Engineer: One feature stands out at this site: a single glutamate on the target that two arginines of the binder share. The target is shikimate kinase from Corynebacterium glutamicum, an enzyme of the pathway that makes aromatic amino acids. The binder is a 72-residue minibinder. Here are both chains.

Target sequence: MLLPIVVLVGLPGAGKSTIGRRLARALNTELVDSDELIERATGKACGAVFSELGEPAFRELEAIHVAEALKSSGVVSLGGGSVLTESTRELLKGQDVVWIDVPVEEGIRRTANERSRPVLQAADPAEHYRNLVKVRTPLYEEVATYRLRTNNRSPQQVVAAVLHHLEID

Starting binder sequence: SEAEEAARRVARKLDIFLLALKYVVENGLSEELRERLKRIFAAIQAEAEAHGIDISSSSSGSEIAEYYDRYL

A model of the two together, with the target as the first chain:
Amino acid sequence: MLLPIVVLVGLPGAGKSTIGRRLARALNTELVDSDELIERATGKACGAVFSELGEPAFRELEAIHVAEALKSSGVVSLGGGSVLTESTRELLKGQDVVWIDVPVEEGIRRTANERSRPVLQAADPAEHYRNLVKVRTPLYEEVATYRLRTNNRSPQQVVAAVLHHLEID
Amino acid sequence: SEAEEAARRVARKLDIFLLALKYVVENGLSEELRERLKRIFAAIQAEAEAHGIDISSSSSGSEIAEYYDRYL
């Protein structure tokens, strides 16, 4: 049975897609992104799907596509809210899960220009983001086998750190 | 009107669900996936019922019913 080489988790603005693409290239494999699977399945941007279905239904749909993504043998990137679903956390047990942990202020800054995501469309986006950090940090801690703090690191340095972690395992 | 807005919202949800249902069926069902799809649809049905909307009268709703019976 093939399992993902590595699974990336982390909040919006962590750079999971960029880091995931670079990792996939370095490992000569593919990137599977659960948010992109949702978009392929529905023909709509992930934020629009969230807005239209509402969060409970979206989390059910998300769990379907997370399970699909985790059947890949490549690099897998999971949407930032995926860890809210308990069955997703169960699927991540025994996997090599890297939490791309971006500093809060940098996450706020990076996501300021991505207002298409409904979770970041709040009246006070910075305060909403800080609440995401508070709620989700324990869940990322639960699932991650490696917490990679990205302070002052370039995407190249983050990728190098992940590759180093994988070789140790 | 509010009734018209609710009908449009439910219709959009049915359109999204139909596409996702087709995708999942084509890529492989499991018992867990069936249960999740049923929960998504049940939430849409509950909203429709709360607003007096007959989902069977829409093209997406009728196509969902056929797909649902065949695969779920």

What holds the two together at the outset?

Analyst: The shared glutamate is the target's Glu60, which forms salt bridges with the binder's Arg36 and Arg39. Both arginines sit on the binder's second helix, along with Leu33 and Leu37, which pack against target Ile64, and Ile40, which covers Glu60 and Leu61. The first helix brings Arg12, Lys13, Ile16, Leu19 and Tyr23 to a neighboring stretch of the target, from Ala41 to Leu53, with Tyr23 also reaching His65 and Glu68. The structures are models, and every effect on binding comes from a computed score of the interface, not from an experiment.

Engineer: Start on the first helix, with glycine in place of Leu19. What happens when that side chain is removed?

Analyst: This substitution is predicted to weaken binding greatly, so the starting design remains the reference. Leu19 packs against target Thr42. With glycine the model settles on no reliable placement, so the new contacts can't be read. Losing a hydrophobic side chain probably contributes, though one contact seems a small basis for so large an effect.

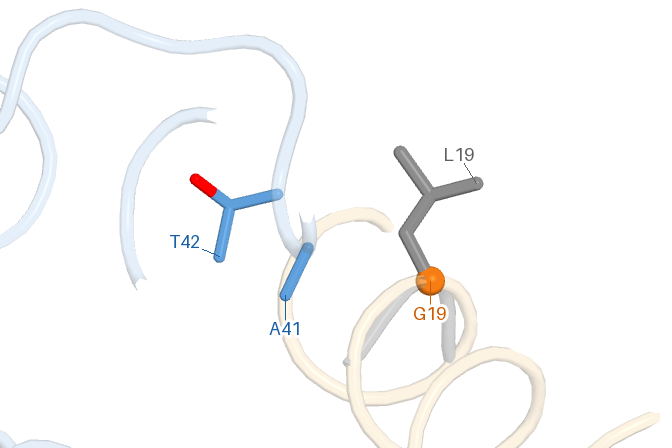
Glycine in place of the binder's Leu19, laid onto the earlier design's pose near target Ala41 and Thr42, with the old side chain gray, the new one orange and the target's residues blue. These views use one predicted model apiece and draw its polar contacts as dashes; some don't hold up in repeat predictions, and the text doesn't count them.

Engineer: One turn earlier on the same helix, consider arginine in place of Ile16.

Analyst: A large loss of binding is predicted, and the reference stays as it is. Ile16 lies against Thr42, Lys44, Val49, Glu52 and Leu53 of the target. The arginine design has no dependable pose to compare. A likely reason is that a charged side chain suits a surface containing Val49 and Leu53 poorly.

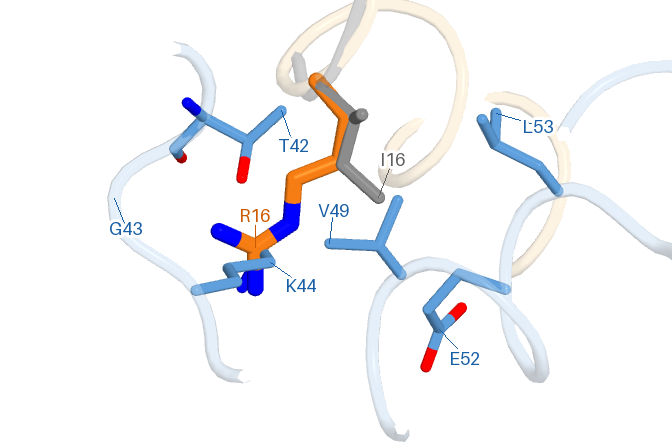
Arginine in place of the binder's Ile16, laid onto the earlier design's pose, with target Thr42, Lys44, Val49, Glu52 and Leu53 among the residues drawn.

Engineer: Now one of the two arginines on the second helix: isoleucine in place of Arg36.

Analyst: Binding is again predicted to weaken greatly, and the reference is unchanged. Arg36 has a salt bridge to Glu60, a hydrogen bond to Ser87, and packing against Ala63 and Ile64. The model can't place the isoleucine design with confidence. Isoleucine has no charge to offer Glu60, which probably accounts for much of the loss.

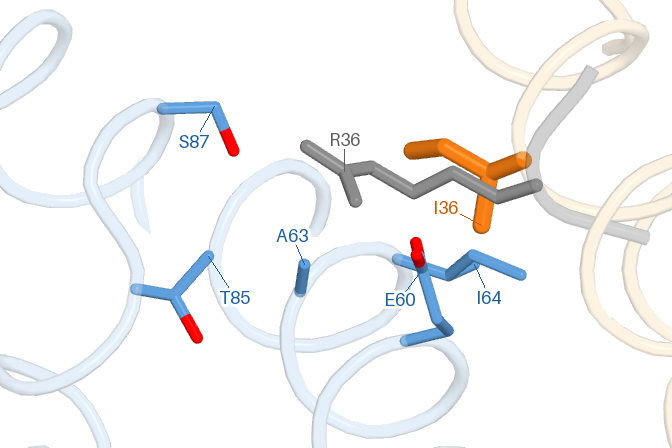
Isoleucine in place of the binder's Arg36, with target Glu60, Ala63, Ile64 and Ser87 among the residues drawn.

Engineer: Next along that helix is alanine in place of Leu37. Does the shorter side chain suffice?

Analyst: It is predicted to weaken binding, though less severely than the three before it, and it isn't kept. Leu37 packs against target Ile64, while alanine makes only marginal contact there. The smaller side chain presumably leaves too little hydrophobic surface on Ile64.

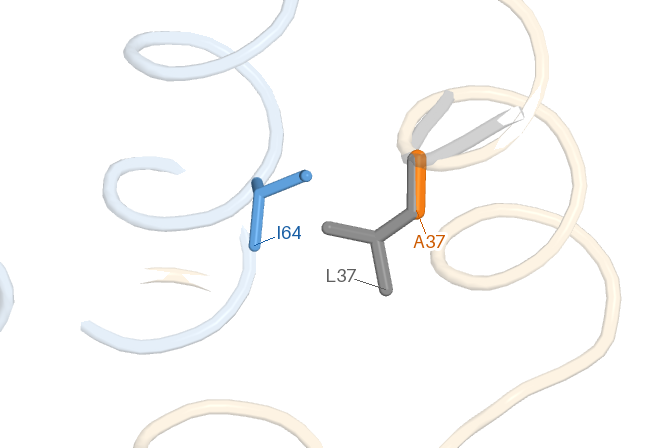
Alanine in place of the binder's Leu37, beside target Ile64.

Engineer: Back on the first helix, take phenylalanine in place of Tyr23. Only the hydroxyl goes.

Analyst: That small change is predicted to weaken binding greatly, so the reference stands. Phenylalanine still packs against Ala41, His65 and Glu68, but the hydrogen bond that Tyr23 makes to Glu68 is gone. Elsewhere, the binder's Val24 gains contact with Ile64 and Ile16 loses Thr42. The likely problem is a nonpolar ring held against a charged residue with nothing to satisfy it.

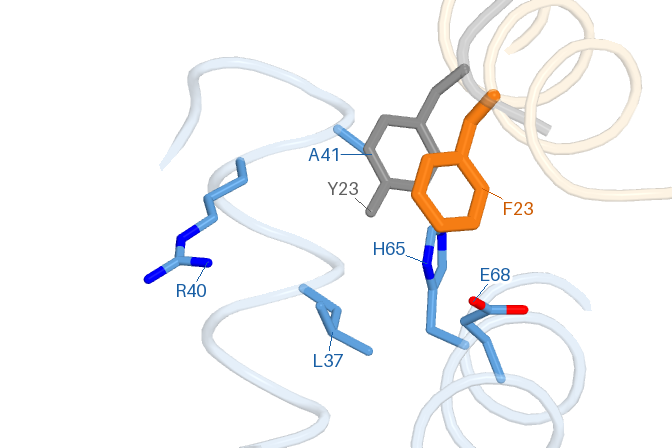
Phenylalanine in place of the binder's Tyr23, with target Ala41, His65 and Glu68 among the residues drawn.

Engineer: And serine in place of Tyr23, which gives up the ring as well?

Analyst: Here binding is predicted to strengthen, and the serine design becomes the new reference. Ser23 keeps only the Ala41 contact, giving up His65 and Glu68 along with the hydrogen bond. Val24 again gains Ile64, but it does so with phenylalanine too, so that gain can't explain why the two differ. A small polar residue probably leaves Glu68 free, without a nonpolar ring against it.

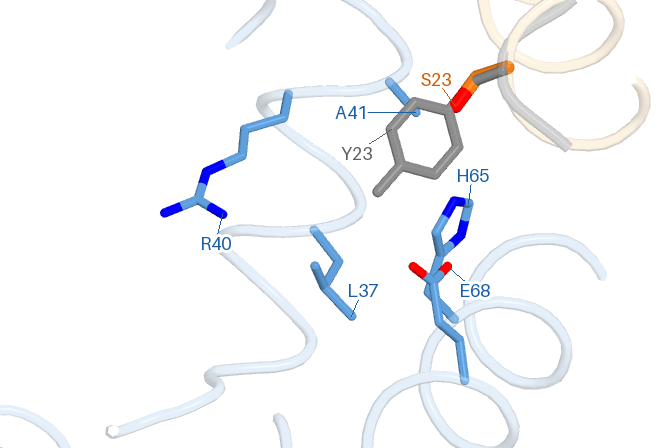
Serine in place of the binder's Tyr23, with target Ala41, His65 and Glu68 among the residues drawn.

Engineer: With Ser23 in place, return to position 16, this time with leucine in place of Ile16. Both are hydrophobic and equal in size.

Analyst: Even so, the substitution is predicted to weaken binding, and the Ser23 design remains the reference. In that reference Ile16 touches Thr42, Lys44, Glu52 and Leu53. Leucine keeps Thr42 and Leu53 and gains Val49, but loses Lys44 and Glu52. The salt bridge between the binder's Arg12 and target Glu52 also disappears, which may be the larger cost.

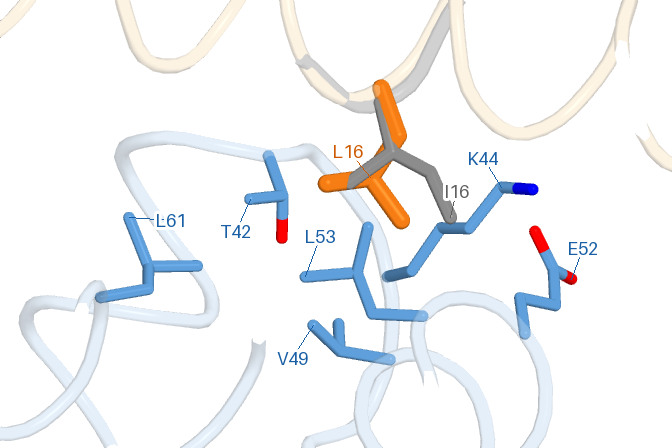
Leucine in place of the binder's Ile16, with target Thr42, Lys44, Val49, Glu52 and Leu53 among the residues drawn.

Engineer: Toward the end of the first helix, what about leucine in place of Asn27?

Analyst: Essentially no change in binding is predicted, and the reference is kept. Asn27 only grazes target Glu68, whereas leucine packs against it. The extra contact seems to buy nothing, perhaps because a nonpolar side chain gains little from a charged partner.

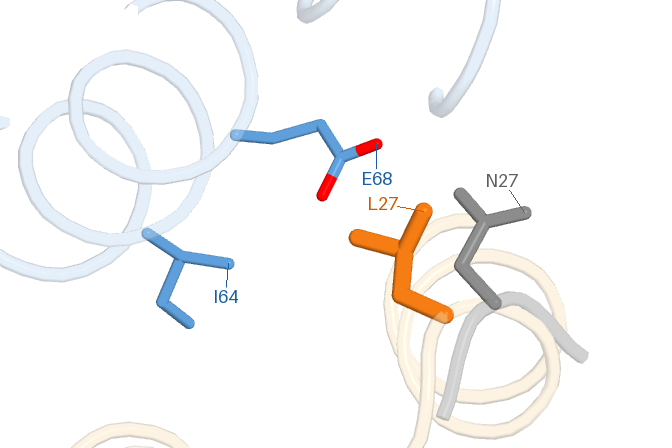
Leucine in place of the binder's Asn27, near target Ile64 and Glu68.

Engineer: Position 19 again, with a milder step: valine in place of Leu19.

Analyst: Predicted binding stays about level, so the reference doesn't move. Valine packs against Thr42 just as Leu19 does. Both side chains are hydrophobic, and the slightly smaller one appears to be enough here.

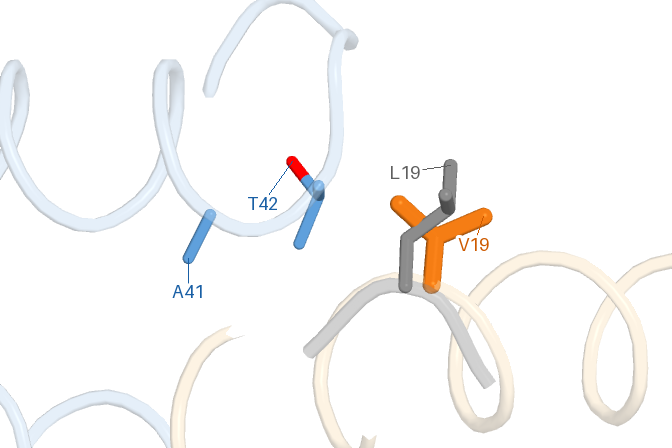
Valine in place of the binder's Leu19, near target Ala41 and Thr42.

Engineer: Now the other arginine facing Glu60: glutamine in place of Arg39. It stays polar but loses the charge.

Analyst: This design is predicted to bind less well, and it is set aside. Glutamine still packs against Glu60, but the salt bridge is lost. Contact without the opposite charge is apparently a poor substitute, even with Arg36 still paired to the same glutamate.

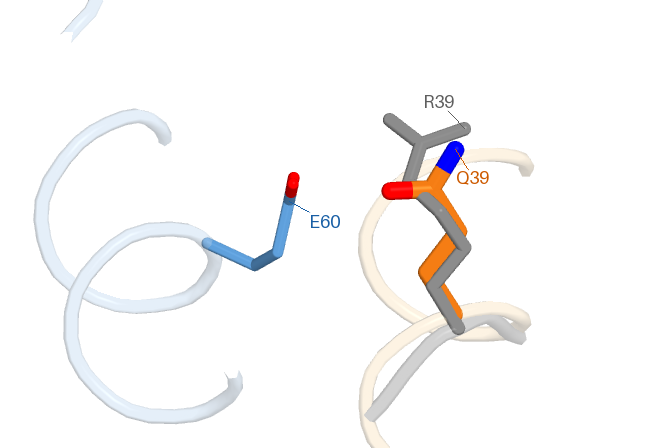
Glutamine in place of the binder's Arg39, beside target Glu60.

Engineer: At position 37, go larger instead: phenylalanine in place of Leu37.

Analyst: No meaningful change in binding is predicted, and the reference holds. Phenylalanine maintains the packing on Ile64. Nearby, the binder's Ile16 gains Val49 and loses Thr42. Another large hydrophobic side chain seems able to do leucine's job, without improving on it.

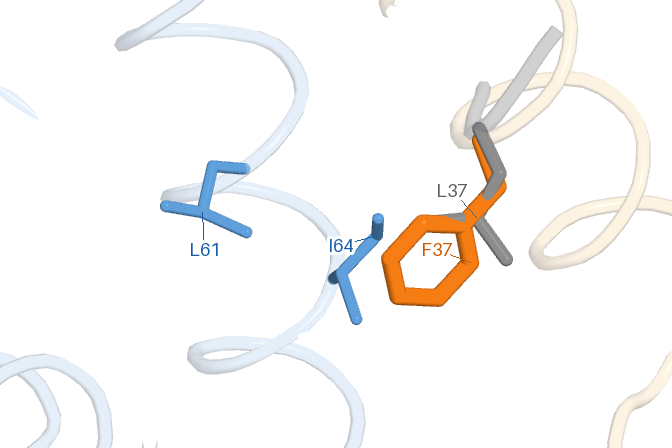
Phenylalanine in place of the binder's Leu37, near target Leu61 and Ile64.

Engineer: And valine in place of Leu37, between alanine and leucine in size?

Analyst: Binding is predicted to weaken, so Leu37 stays. Valine barely reaches Ile64, much as alanine does. Being hydrophobic is apparently not enough at this position; the side chain also needs size.

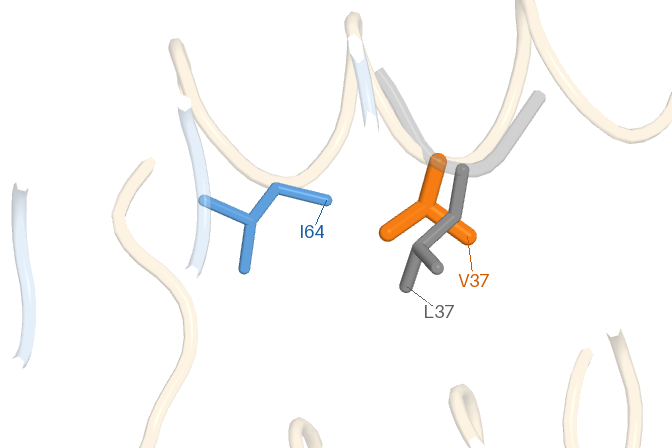
Valine in place of the binder's Leu37, beside target Ile64.

Engineer: Arg36 once more, now with tyrosine in its place. It is large and can still form hydrogen bonds.

Analyst: A large weakening is predicted, and the reference is unchanged. Arg36 is packed against Glu60, Ala63 and Ile64, salt-bridged to Glu60 and hydrogen-bonded to Ser87. No trustworthy pose emerges for tyrosine. As with isoleucine, the missing positive charge is the likeliest reason.

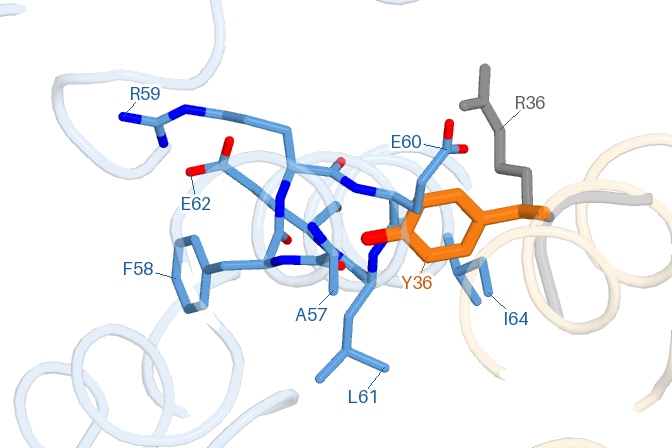
Tyrosine in place of the binder's Arg36, laid onto the earlier design's pose, with target Glu60, Leu61 and Ile64 among the residues drawn.

Engineer: Further along the second helix, try methionine in place of Ala43.

Analyst: This one is predicted to strengthen binding, and it is carried forward as the new reference, alongside Ser23. Ala43 has no lasting contact with the target, while Met43 packs against Pro56 and Ala57. The longer hydrophobic side chain probably covers nonpolar surface that alanine leaves open.

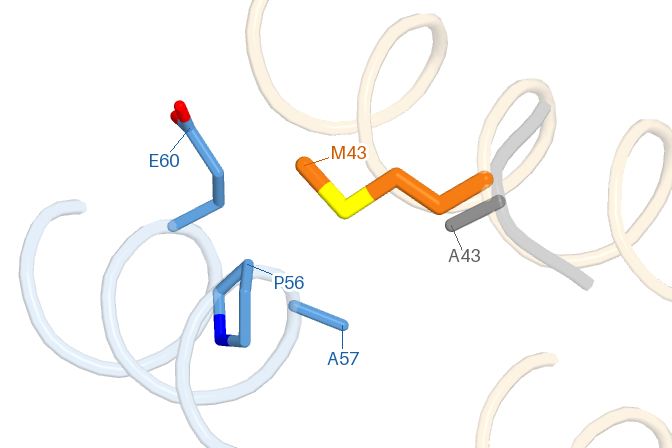
Methionine in place of the binder's Ala43, near target Pro56, Ala57 and Glu60.

Engineer: On this reference, repeat glycine in place of Leu19. Does the background matter?

Analyst: It does: this time binding is predicted to stay about the same, and the reference keeps Leu19. The contact with Thr42 is lost and glycine only brushes Ala41, yet the model now has a pose to show. Ser23 and Met43 are both new since the first attempt, so neither can be singled out as the reason, and the contacts don't settle it.

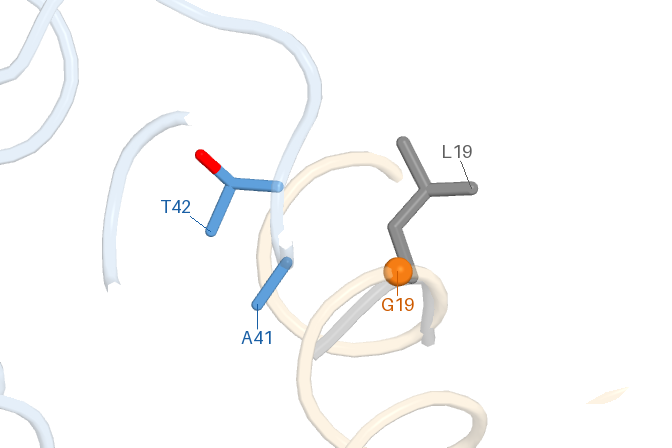
Glycine in place of the binder's Leu19 in the later design, near target Ala41 and Thr42.

Engineer: At the start of the second helix, consider glutamine in place of Glu32.

Analyst: Predicted binding is practically unaffected, and the reference remains. Glu32 makes only a faint contact with target Ser87, and glutamine makes no lasting one. With so little at stake, removing the charge seems to matter little.

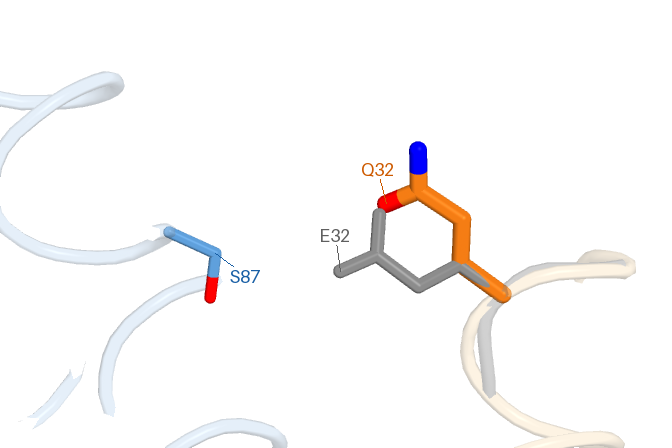
Glutamine in place of the binder's Glu32, near target Ser87.

Engineer: On the first helix, what of tyrosine in place of Lys13?

Analyst: Binding is predicted to weaken greatly, and Lys13 is retained. The lysine packs against Glu52 and Leu53. Tyrosine keeps Leu53 and picks up Ala57, but leaves Glu52. Losing a positive charge beside that glutamate is a plausible cause.

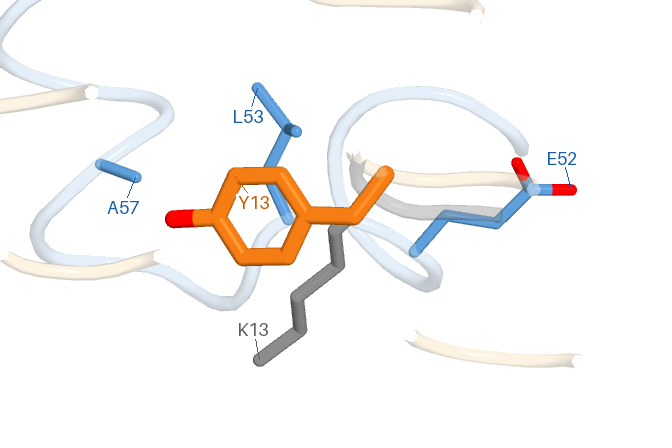
Tyrosine in place of the binder's Lys13, near target Glu52, Leu53 and Ala57.

Engineer: Which design stands at the end, then?

Analyst: The one with serine at 23 and methionine at 43, predicted to bind far more strongly than the starting design.

Final binder sequence: SEAEEAARRVARKLDIFLLALKSVVENGLSEELRERLKRIFAMIQAEAEAHGIDISSSSSGSEIAEYYDRYL

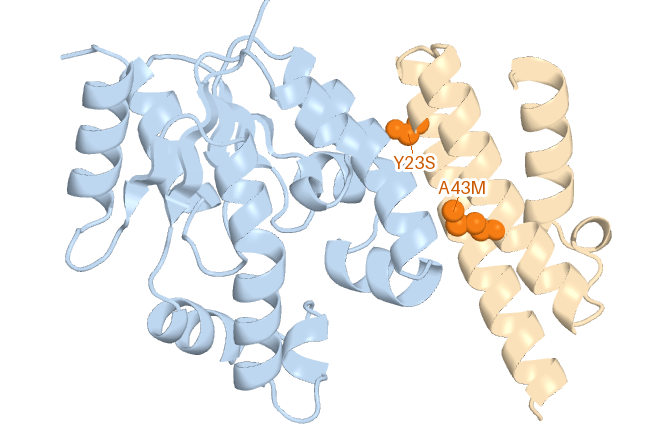
The whole final complex, with the target pale blue, the binder pale orange, and the side chains that differ from the start shown as orange spheres.

Engineer: What does this target want from a binder?

Analyst: Above all, the predictions favor positive charge facing its glutamates. Arg36 and Arg39 serve Glu60, and every uncharged replacement tried at either is predicted to cost binding, most heavily at 36. Lys13 beside Glu52 follows the same pattern, though on one substitution.

Between those charges, the predictions favor well-fitted hydrophobic side chains. Position 37 needs leucine or phenylalanine to cover Ile64; alanine and valine fall short. Position 16 favors isoleucine, with leucine weaker and arginine much worse. At 43, methionine makes use of Pro56 and Ala57.

Near Glu68, a small polar residue at 23 is favored over tyrosine, and phenylalanine is the one to avoid. Positions 27 and 32 appear tolerant, each on a single test. Position 19 accepts valine, but its response to glycine depends on the rest of the design, so that lesson stays open.